User: Which surface of the target does this minibinder cover? The target is a short chain dehydrogenase family protein from Mycobacterium avium complex, possibly one domain of it.

Target: MKSVFITGAGSGMGREGAKLFHAKGWRVGAVDRNDDGLTTLQQELGGDRLWTRAVDVTDKAALDGALADFCSGNAGGGLDMMWNNAGVGESGWFEDVPYDAAMRLVDVNYKAVLTGAYGALPYLKKTPAA

Starting binder: SSSSILLAMIVFRDGDDIVMASVVEDEDGNFEIYIDGPPRDDDDERDILRDRLREIFDDYKGDDN

Modelled complex:
Amino acid sequence: MKSVFITGAGSGMGREGAKLFHAKGWRVGAVDRNDDGLTTLQQELGGDRLWTRAVDVTDKAALDGALADFCSGNAGGGLDMMWNNAGVGESGWFEDVPYDAAMRLVDVNYKAVLTGAYGALPYLKKTPAA
Amino acid sequence: SSSSILLAMIVFRDGDDIVMASVVEDEDGNFEIYIDGPPRDDDDERDILRDRLREIFDDYKGDDN
């Protein structure tokens, strides 16, 4: 059974990705900062082959812990796919975008995407069972 | 004339290789999927993944009416 870990999986592209791979028979690890979207995802897909946790992807330790916990449930302890969403955006006049929102955009869309990719690499390198 | 916004980075195993797919939105709102890894023949899972990703992103944009 193949496995995928998806960030931002409570809404938008990440949620559609979770549904896609769940329908393909994969084990899906779905994380999102907002627990509400994860709860509705569980209600829609059921508990079979779906693992969820509320995680802010800008918290490297929490993301690493979630990856480790999810992968420990996979055969061989590995991972077949890591899906990192750059899911936040801000629009409007420069003077109307708060500084903290602008900095969070960088943290989520760029830093956390790389943090997730590098954090998953040890699990992606583990050979899946034949 | 064009600027692209990264929407997702997907890293996956493909045989013995680690492959990266980048999903971007161009200035016209079109989605492009770039797969950065060793070349392979046309019948691989990469072409299927690219088509499925494009479908997901196109459907999401259509729902944002």
């Amino acid at each position: 059974m193949k496995s995928v870990f998806i960030t931002g999986a409570g809404s938008g592209m990440g949620r559609e990705g979770a549904k896609l791979f769940h329908a393909k028979g994969w084990r899906v690890g779905a994380v999102d900062r907002n627990d509400d979207g994860l709860t509705t995802l569980q209600q829609e897909l059921g508990g079979d082959r779906l693992w969820t946790r509320a995680v802010d992807v800008t918290d490297k330790a929490a993301l690493d812990g979630a990856l480790a916990d999810f992968c420990s449930g996979n055969a061989g302890g590995g991972l077949d796919m890591m899906w990192n969403n750059a899911g936040v955006g801000e629009s409007g006049w420069f003077e109307d975008v708060p500084y903290d929102a602008a900095m969070r955009l960088v943290d989520v869309n760029y830093k956390a995407v790389l943090t997730g990719a590098y954090g998953a690499l040890p699990y992606l390198k583990k050979t899946p069972a034949a | 004339s064009s600027s692209s916004i990264l929407l997702a980075m997907i890293v996956f195993r493909d045989g013995d290789d680690i492959v990266m797919a980048s999903v971007v939105e161009d200035e016209d709102g079109n989605f492009e999927i770039y797969i950065d890894g060793p070349p392979r023949d046309d019948d691989d899972e990469r072409d299927i993944l690219r088509d499925r990703l494009r479908e997901i992103f196109d459907d999401y944009k259509g729902d944002d009416n």

Model: It covers the target strand M81–N85 and the neighbouring helices. The binder's first strand pairs with that strand, while its helix lies against target M13, L20 and W83. All structures and outcomes here are computed, and none has been confirmed by experiment.

User: What does M9→D + R52→D do to the binder?

Model: It comes out ahead in the prediction and becomes the current lead. On the first strand, D9 still pairs with target N84 and touches V113, but loses L114 and a second hydrogen bond to N84. On the helix, R52 only grazes target L20, whereas D52 rests against it and forms a salt bridge with K24. Matching that lysine's charge may explain the gain, though neither replacement is tested alone.

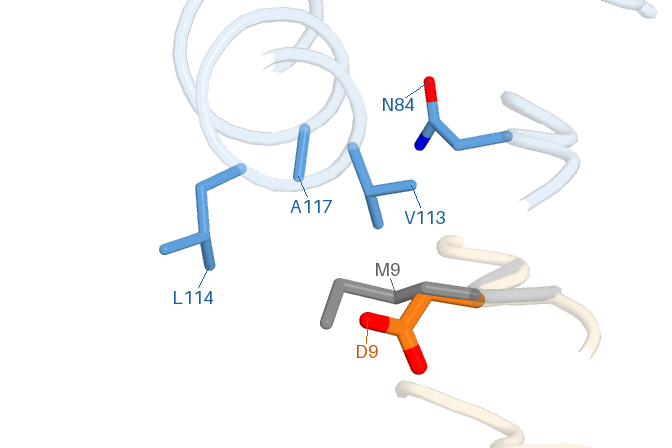
M9→D beside target N84, V113 and L114, with the old side chain gray, the new one orange and target residues blue. In every panel, a dashed line is a polar contact in that particular model; only those that persist from model to model count as bonds in the text.

User: What about R13→L + I18→M?

Model: Binding is predicted to be weaker. On the first strand, R13 pairs with target D80 and hydrogen-bonds to the backbone of L124 and K126; leucine merely touches L124. Second-strand M18 keeps isoleucine's contacts with target L121 and L124, making the lost arginine the likelier cause.

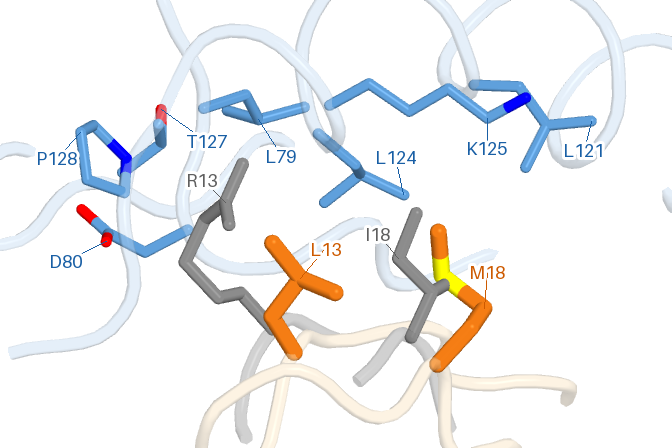
R13→L + I18→M with target D80, L121 and L124.

User: And A8→Y + V11→F?

Model: This variant falls far behind in the prediction. In the current lead's first strand, A8 brushes target W83–A86, and V11 fits against target A117 and L124. The larger rings may not fit, but the variant cannot be placed reliably, so its contacts are unknown.

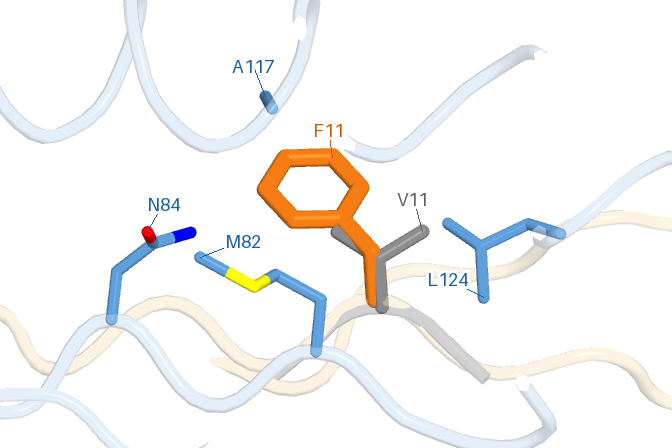
V11→F with target M82, A117 and L124.

User: How does F57→Y + Y60→S fare?

Model: It comes out about level in the prediction and is not kept. On the helix, Y57 retains target M13 but loses W83, while S60 still reaches target G12 and M13. A large ring at position 60 may be dispensable.

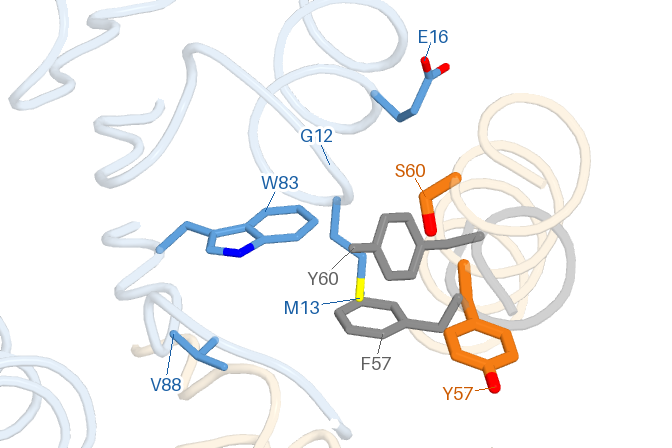
F57→Y + Y60→S with target G12, M13 and W83.

User: What happens with F12→L + L53→I?

Model: It is predicted to bind more weakly. Strand position 12 still meets target M81, and helix position 53 still meets target W83. The contacts do not explain the loss, though side-chain shape may matter.

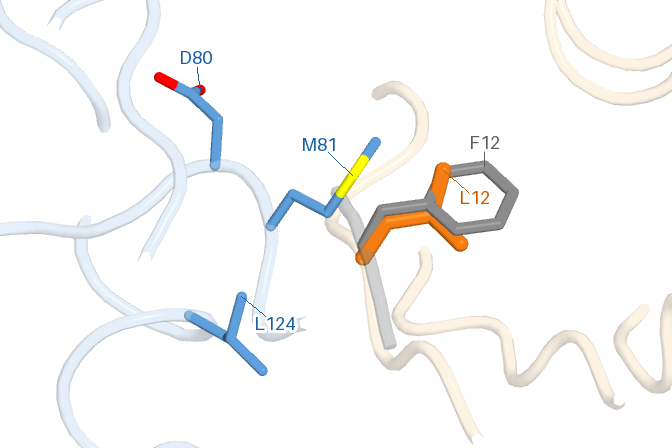
F12→L with target D80, M81 and L124.

User: And V11→I + D52→L?

Model: The prediction puts it behind. I11 adds packing against target M82, and L52 adds target F21 but gives up the salt bridge to K24. The extra hydrophobic contact may not repay the lost charge pair, or isoleucine may crowd its site.

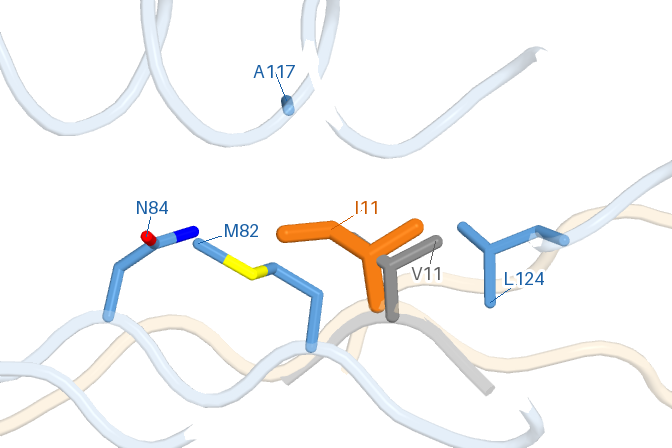
V11→I with target M82, A117 and L124.

User: What does R13→M + L49→M do?

Model: Weaker binding is predicted. Methionine at position 13 touches target L124 and K125, but its side chain cannot donate arginine's hydrogen bonds, and the pairing with D80 disappears. Helix position 49 touches target M81 either way, which again points toward position 13.

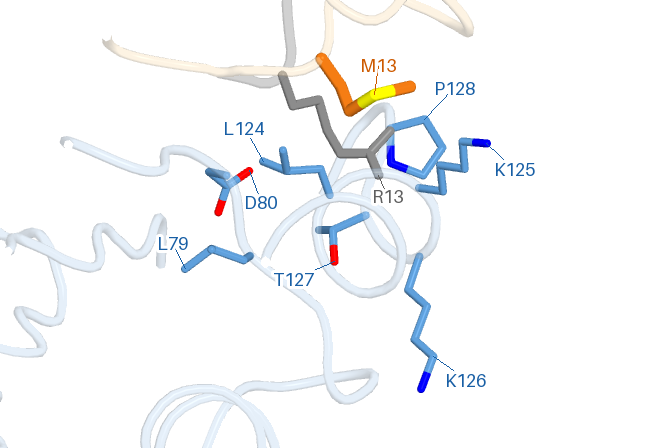
R13→M with target D80, L124, K125 and K126.

User: And F12→Y + R13→M?

Model: This also comes out behind in the prediction. Y12 keeps the contact with target M81, while the methionine reaches only target L124. Every variant lacking R13 loses ground, suggesting that its hydrogen bonds matter, although each carries another replacement.

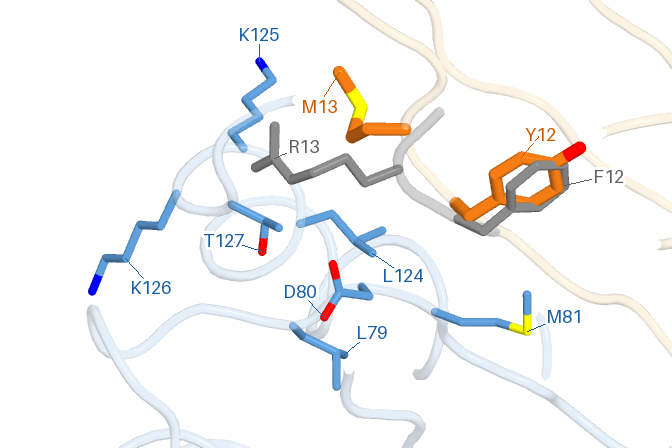
F12→Y + R13→M with target D80, M81 and L124.

User: How about D9→N + E45→D?

Model: Predicted binding is essentially unchanged, so the current lead stays. N9 adds hydrogen bonds to target N84, while shortening helix residue E45 removes its marginal contact with target K2. The effects may be small or may cancel.

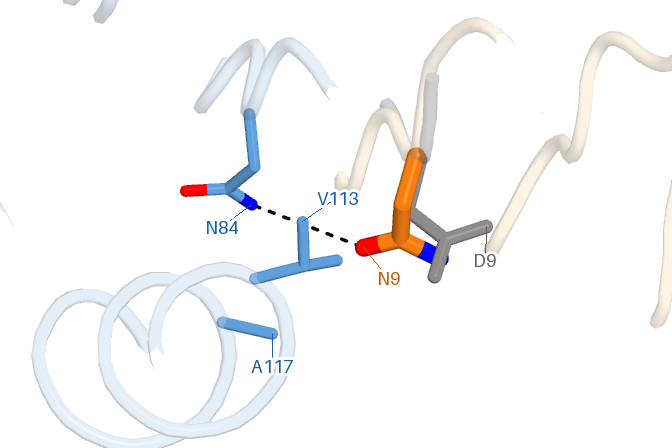
D9→N with target N84, V113 and A117.

User: What about V19→A + D43→T?

Model: It is predicted to bind more tightly, and both replacements carry forward. Neither second-strand position 19 nor loop position 43 steadily touches the target, before or after. Binder L6 gains contact with target A86, so the effect may be indirect.

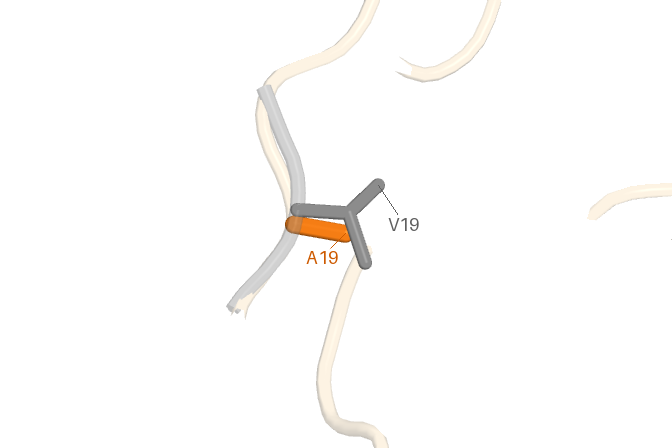
V19→A, with no target residue close enough to draw.

User: And S3→G + I33→V?

Model: The prediction is roughly a tie, and neither is kept. Loop position 3 and third-strand position 33 make no lasting target contact in either form.

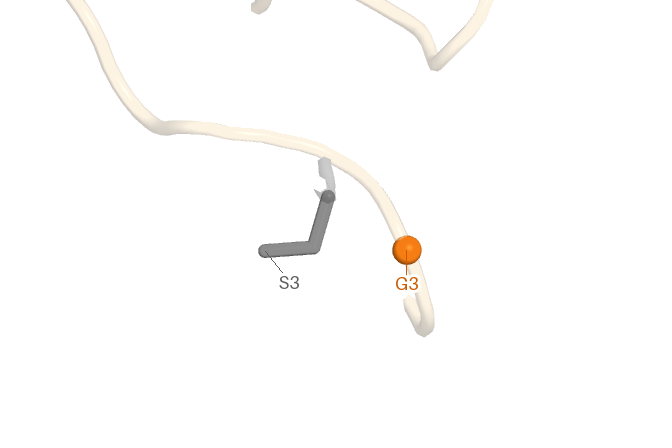
S3→G, with the old binder laid onto the new pose and no target residue near enough to draw.

User: What does L7→Y + I10→F do?

Model: It comes out behind in the prediction. On the first strand, F10 adds target F21 to M81 and W83, but Y7 loses the backbone pairing with target A86. Binder D9 also loses target V113 and a hydrogen bond to N84. The bulkier rings may unsettle the strand, despite new contacts along the binder's helix.

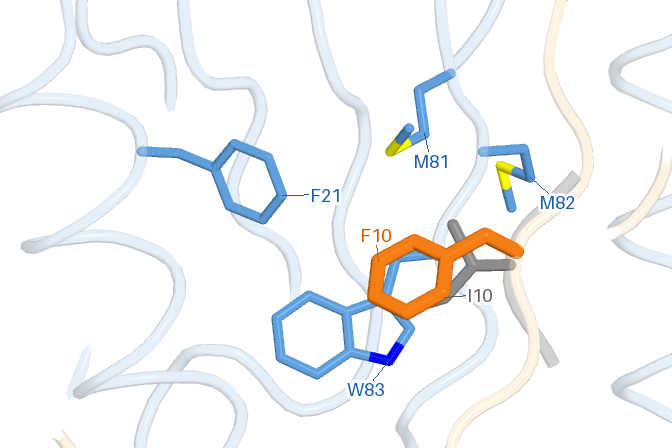
I10→F with target F21, M81 and W83.

User: How does F31→L + D59→A fare?

Model: Tighter binding is predicted, making this the current lead. Third-strand position 31 has no steady target contact either way. On the helix, A59 settles against target E16, where D59 makes no lasting contact, and binder E55 and I56 gain target L20 and M13, respectively. Removing a negative charge near a glutamate plausibly helps, though L31 could contribute.

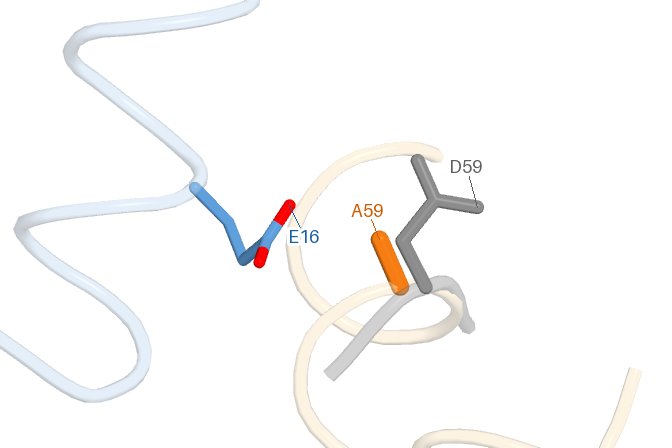
D59→A with target E16.

User: And L6→Q + E45→L?

Model: It is predicted to bind far more weakly. In the current lead, E45 now forms a salt bridge with target K2, which leucine trades for contact with target W26. Binder A59 also loses target E16, while first-strand position 6 remains peripheral. Losing the charge may matter, since the earlier, tolerated aspartate preserves it, but Q6 may share responsibility.

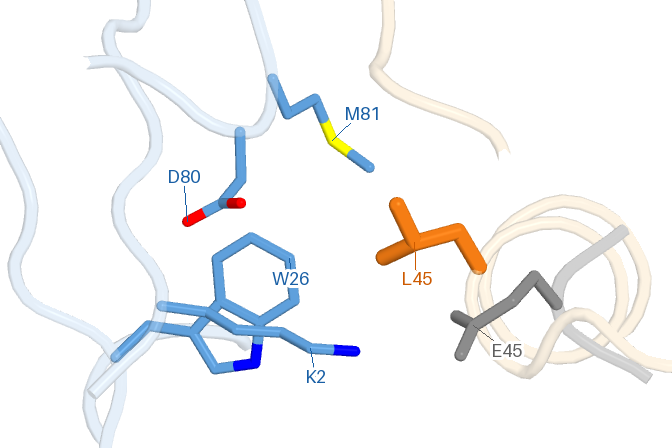
E45→L with target K2 and W26.

User: What about A8→G + F12→I?

Model: The prediction places it far behind. Glycine loses the packing that A8 now makes against target W83, and binder L7 no longer pairs with target A86. I12 still touches target M81. Glycine's flexibility may loosen the strand, though isoleucine may also fit less well.

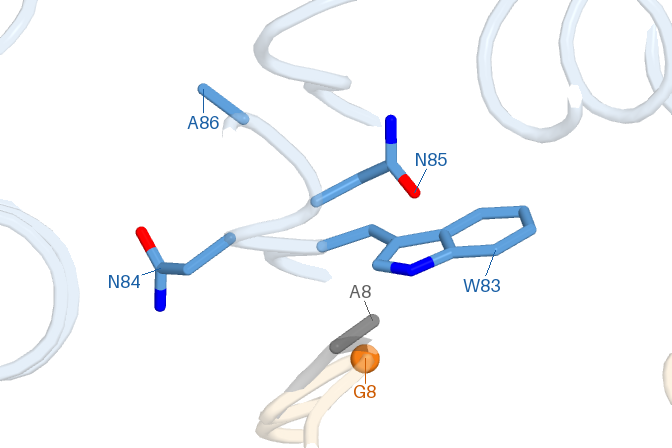
A8→G with target W83, N84, N85 and A86.

User: And A8→L + E55→D?

Model: This variant comes out behind in the prediction. L8 reaches target M13 and N85 as well as W83, but binder L7 loses target M13, and D9 loses a hydrogen bond to target N84. On the helix, the shorter D55 scarcely reaches target L20. Leucine may displace its neighbours, but the two effects cannot be separated.

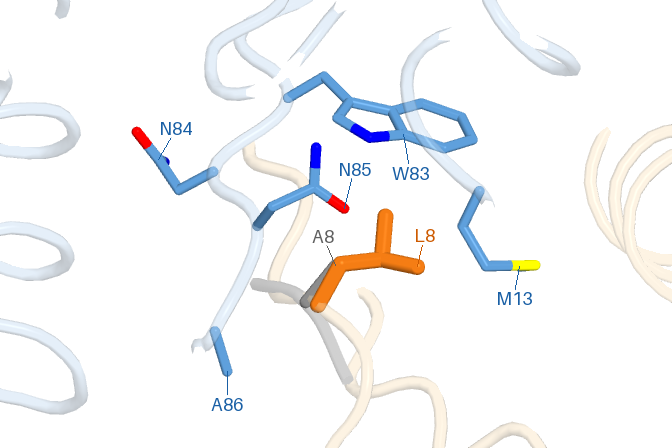
A8→L with target M13, W83 and N85.

User: What does S2→P + G62→A do?

Model: It comes out ahead in the prediction and becomes the current lead. Neither position steadily touches the target before or after, so contacts offer no explanation. Proline may stiffen the loop at position 2, and alanine may steady the helix at 62.

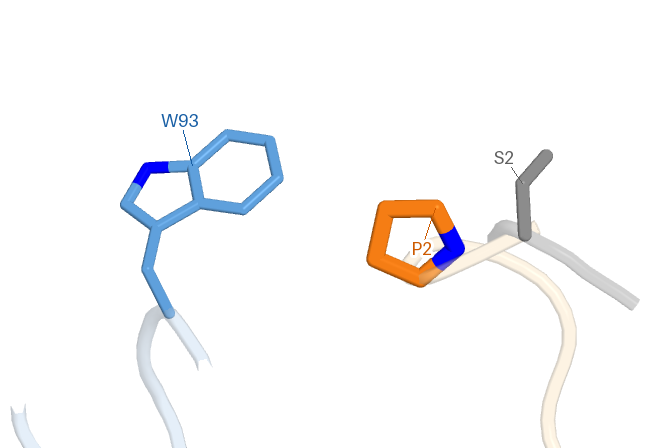
S2→P with target W93.

User: Which design is best overall?

Model: The one carrying S2→P + M9→D + V19→A + F31→L + D43→T + R52→D + D59→A + G62→A. It comes out far ahead of the start in the prediction, with a confidently modelled interface.

Final binder: SPSSILLADIVFRDGDDIAMASVVEDEDGNLEIYIDGPPRDDTDERDILRDDLREIFDAYKADDN

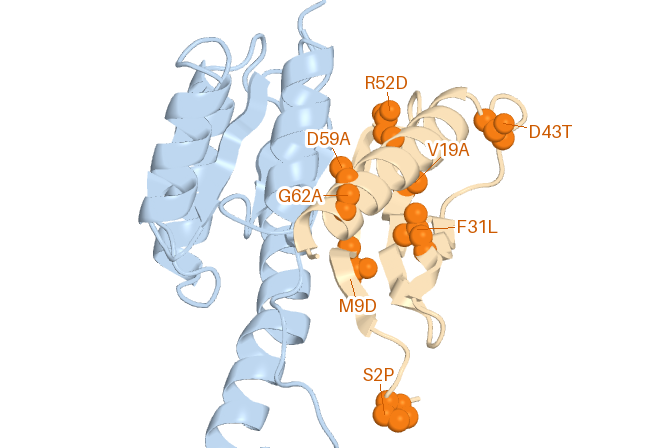
The whole final complex, with the target pale blue, the binder pale orange and side chains that differ from the start as orange spheres.

User: What does this target want from a binder?

Model: The predictions favor a strand whose positions 7, 9, 11 and 13 pair with the backbone of target A86, N84, M82 and D80. Along it, they favor small A8 against target W83, hydrophobic L7, I10, V11 and F12, and R13 bonding to the backbone of target L124 and K126. Nearby, binder I18 covers target L121 and L124.

On the binder's helix, they favor hydrophobic L53, I56 and F57 over target W83, L20 and M13, acids at 45 and 52 facing target K2 and K24, and neutral alanine at 59 beside target E16.

They disfavor removing R13, making 45 or 52 hydrophobic, putting glycine or bulk at 8, adding rings at 7, 10 or 11, and making F12 aliphatic. Because the replacements come in pairs, each single-position preference remains an inference.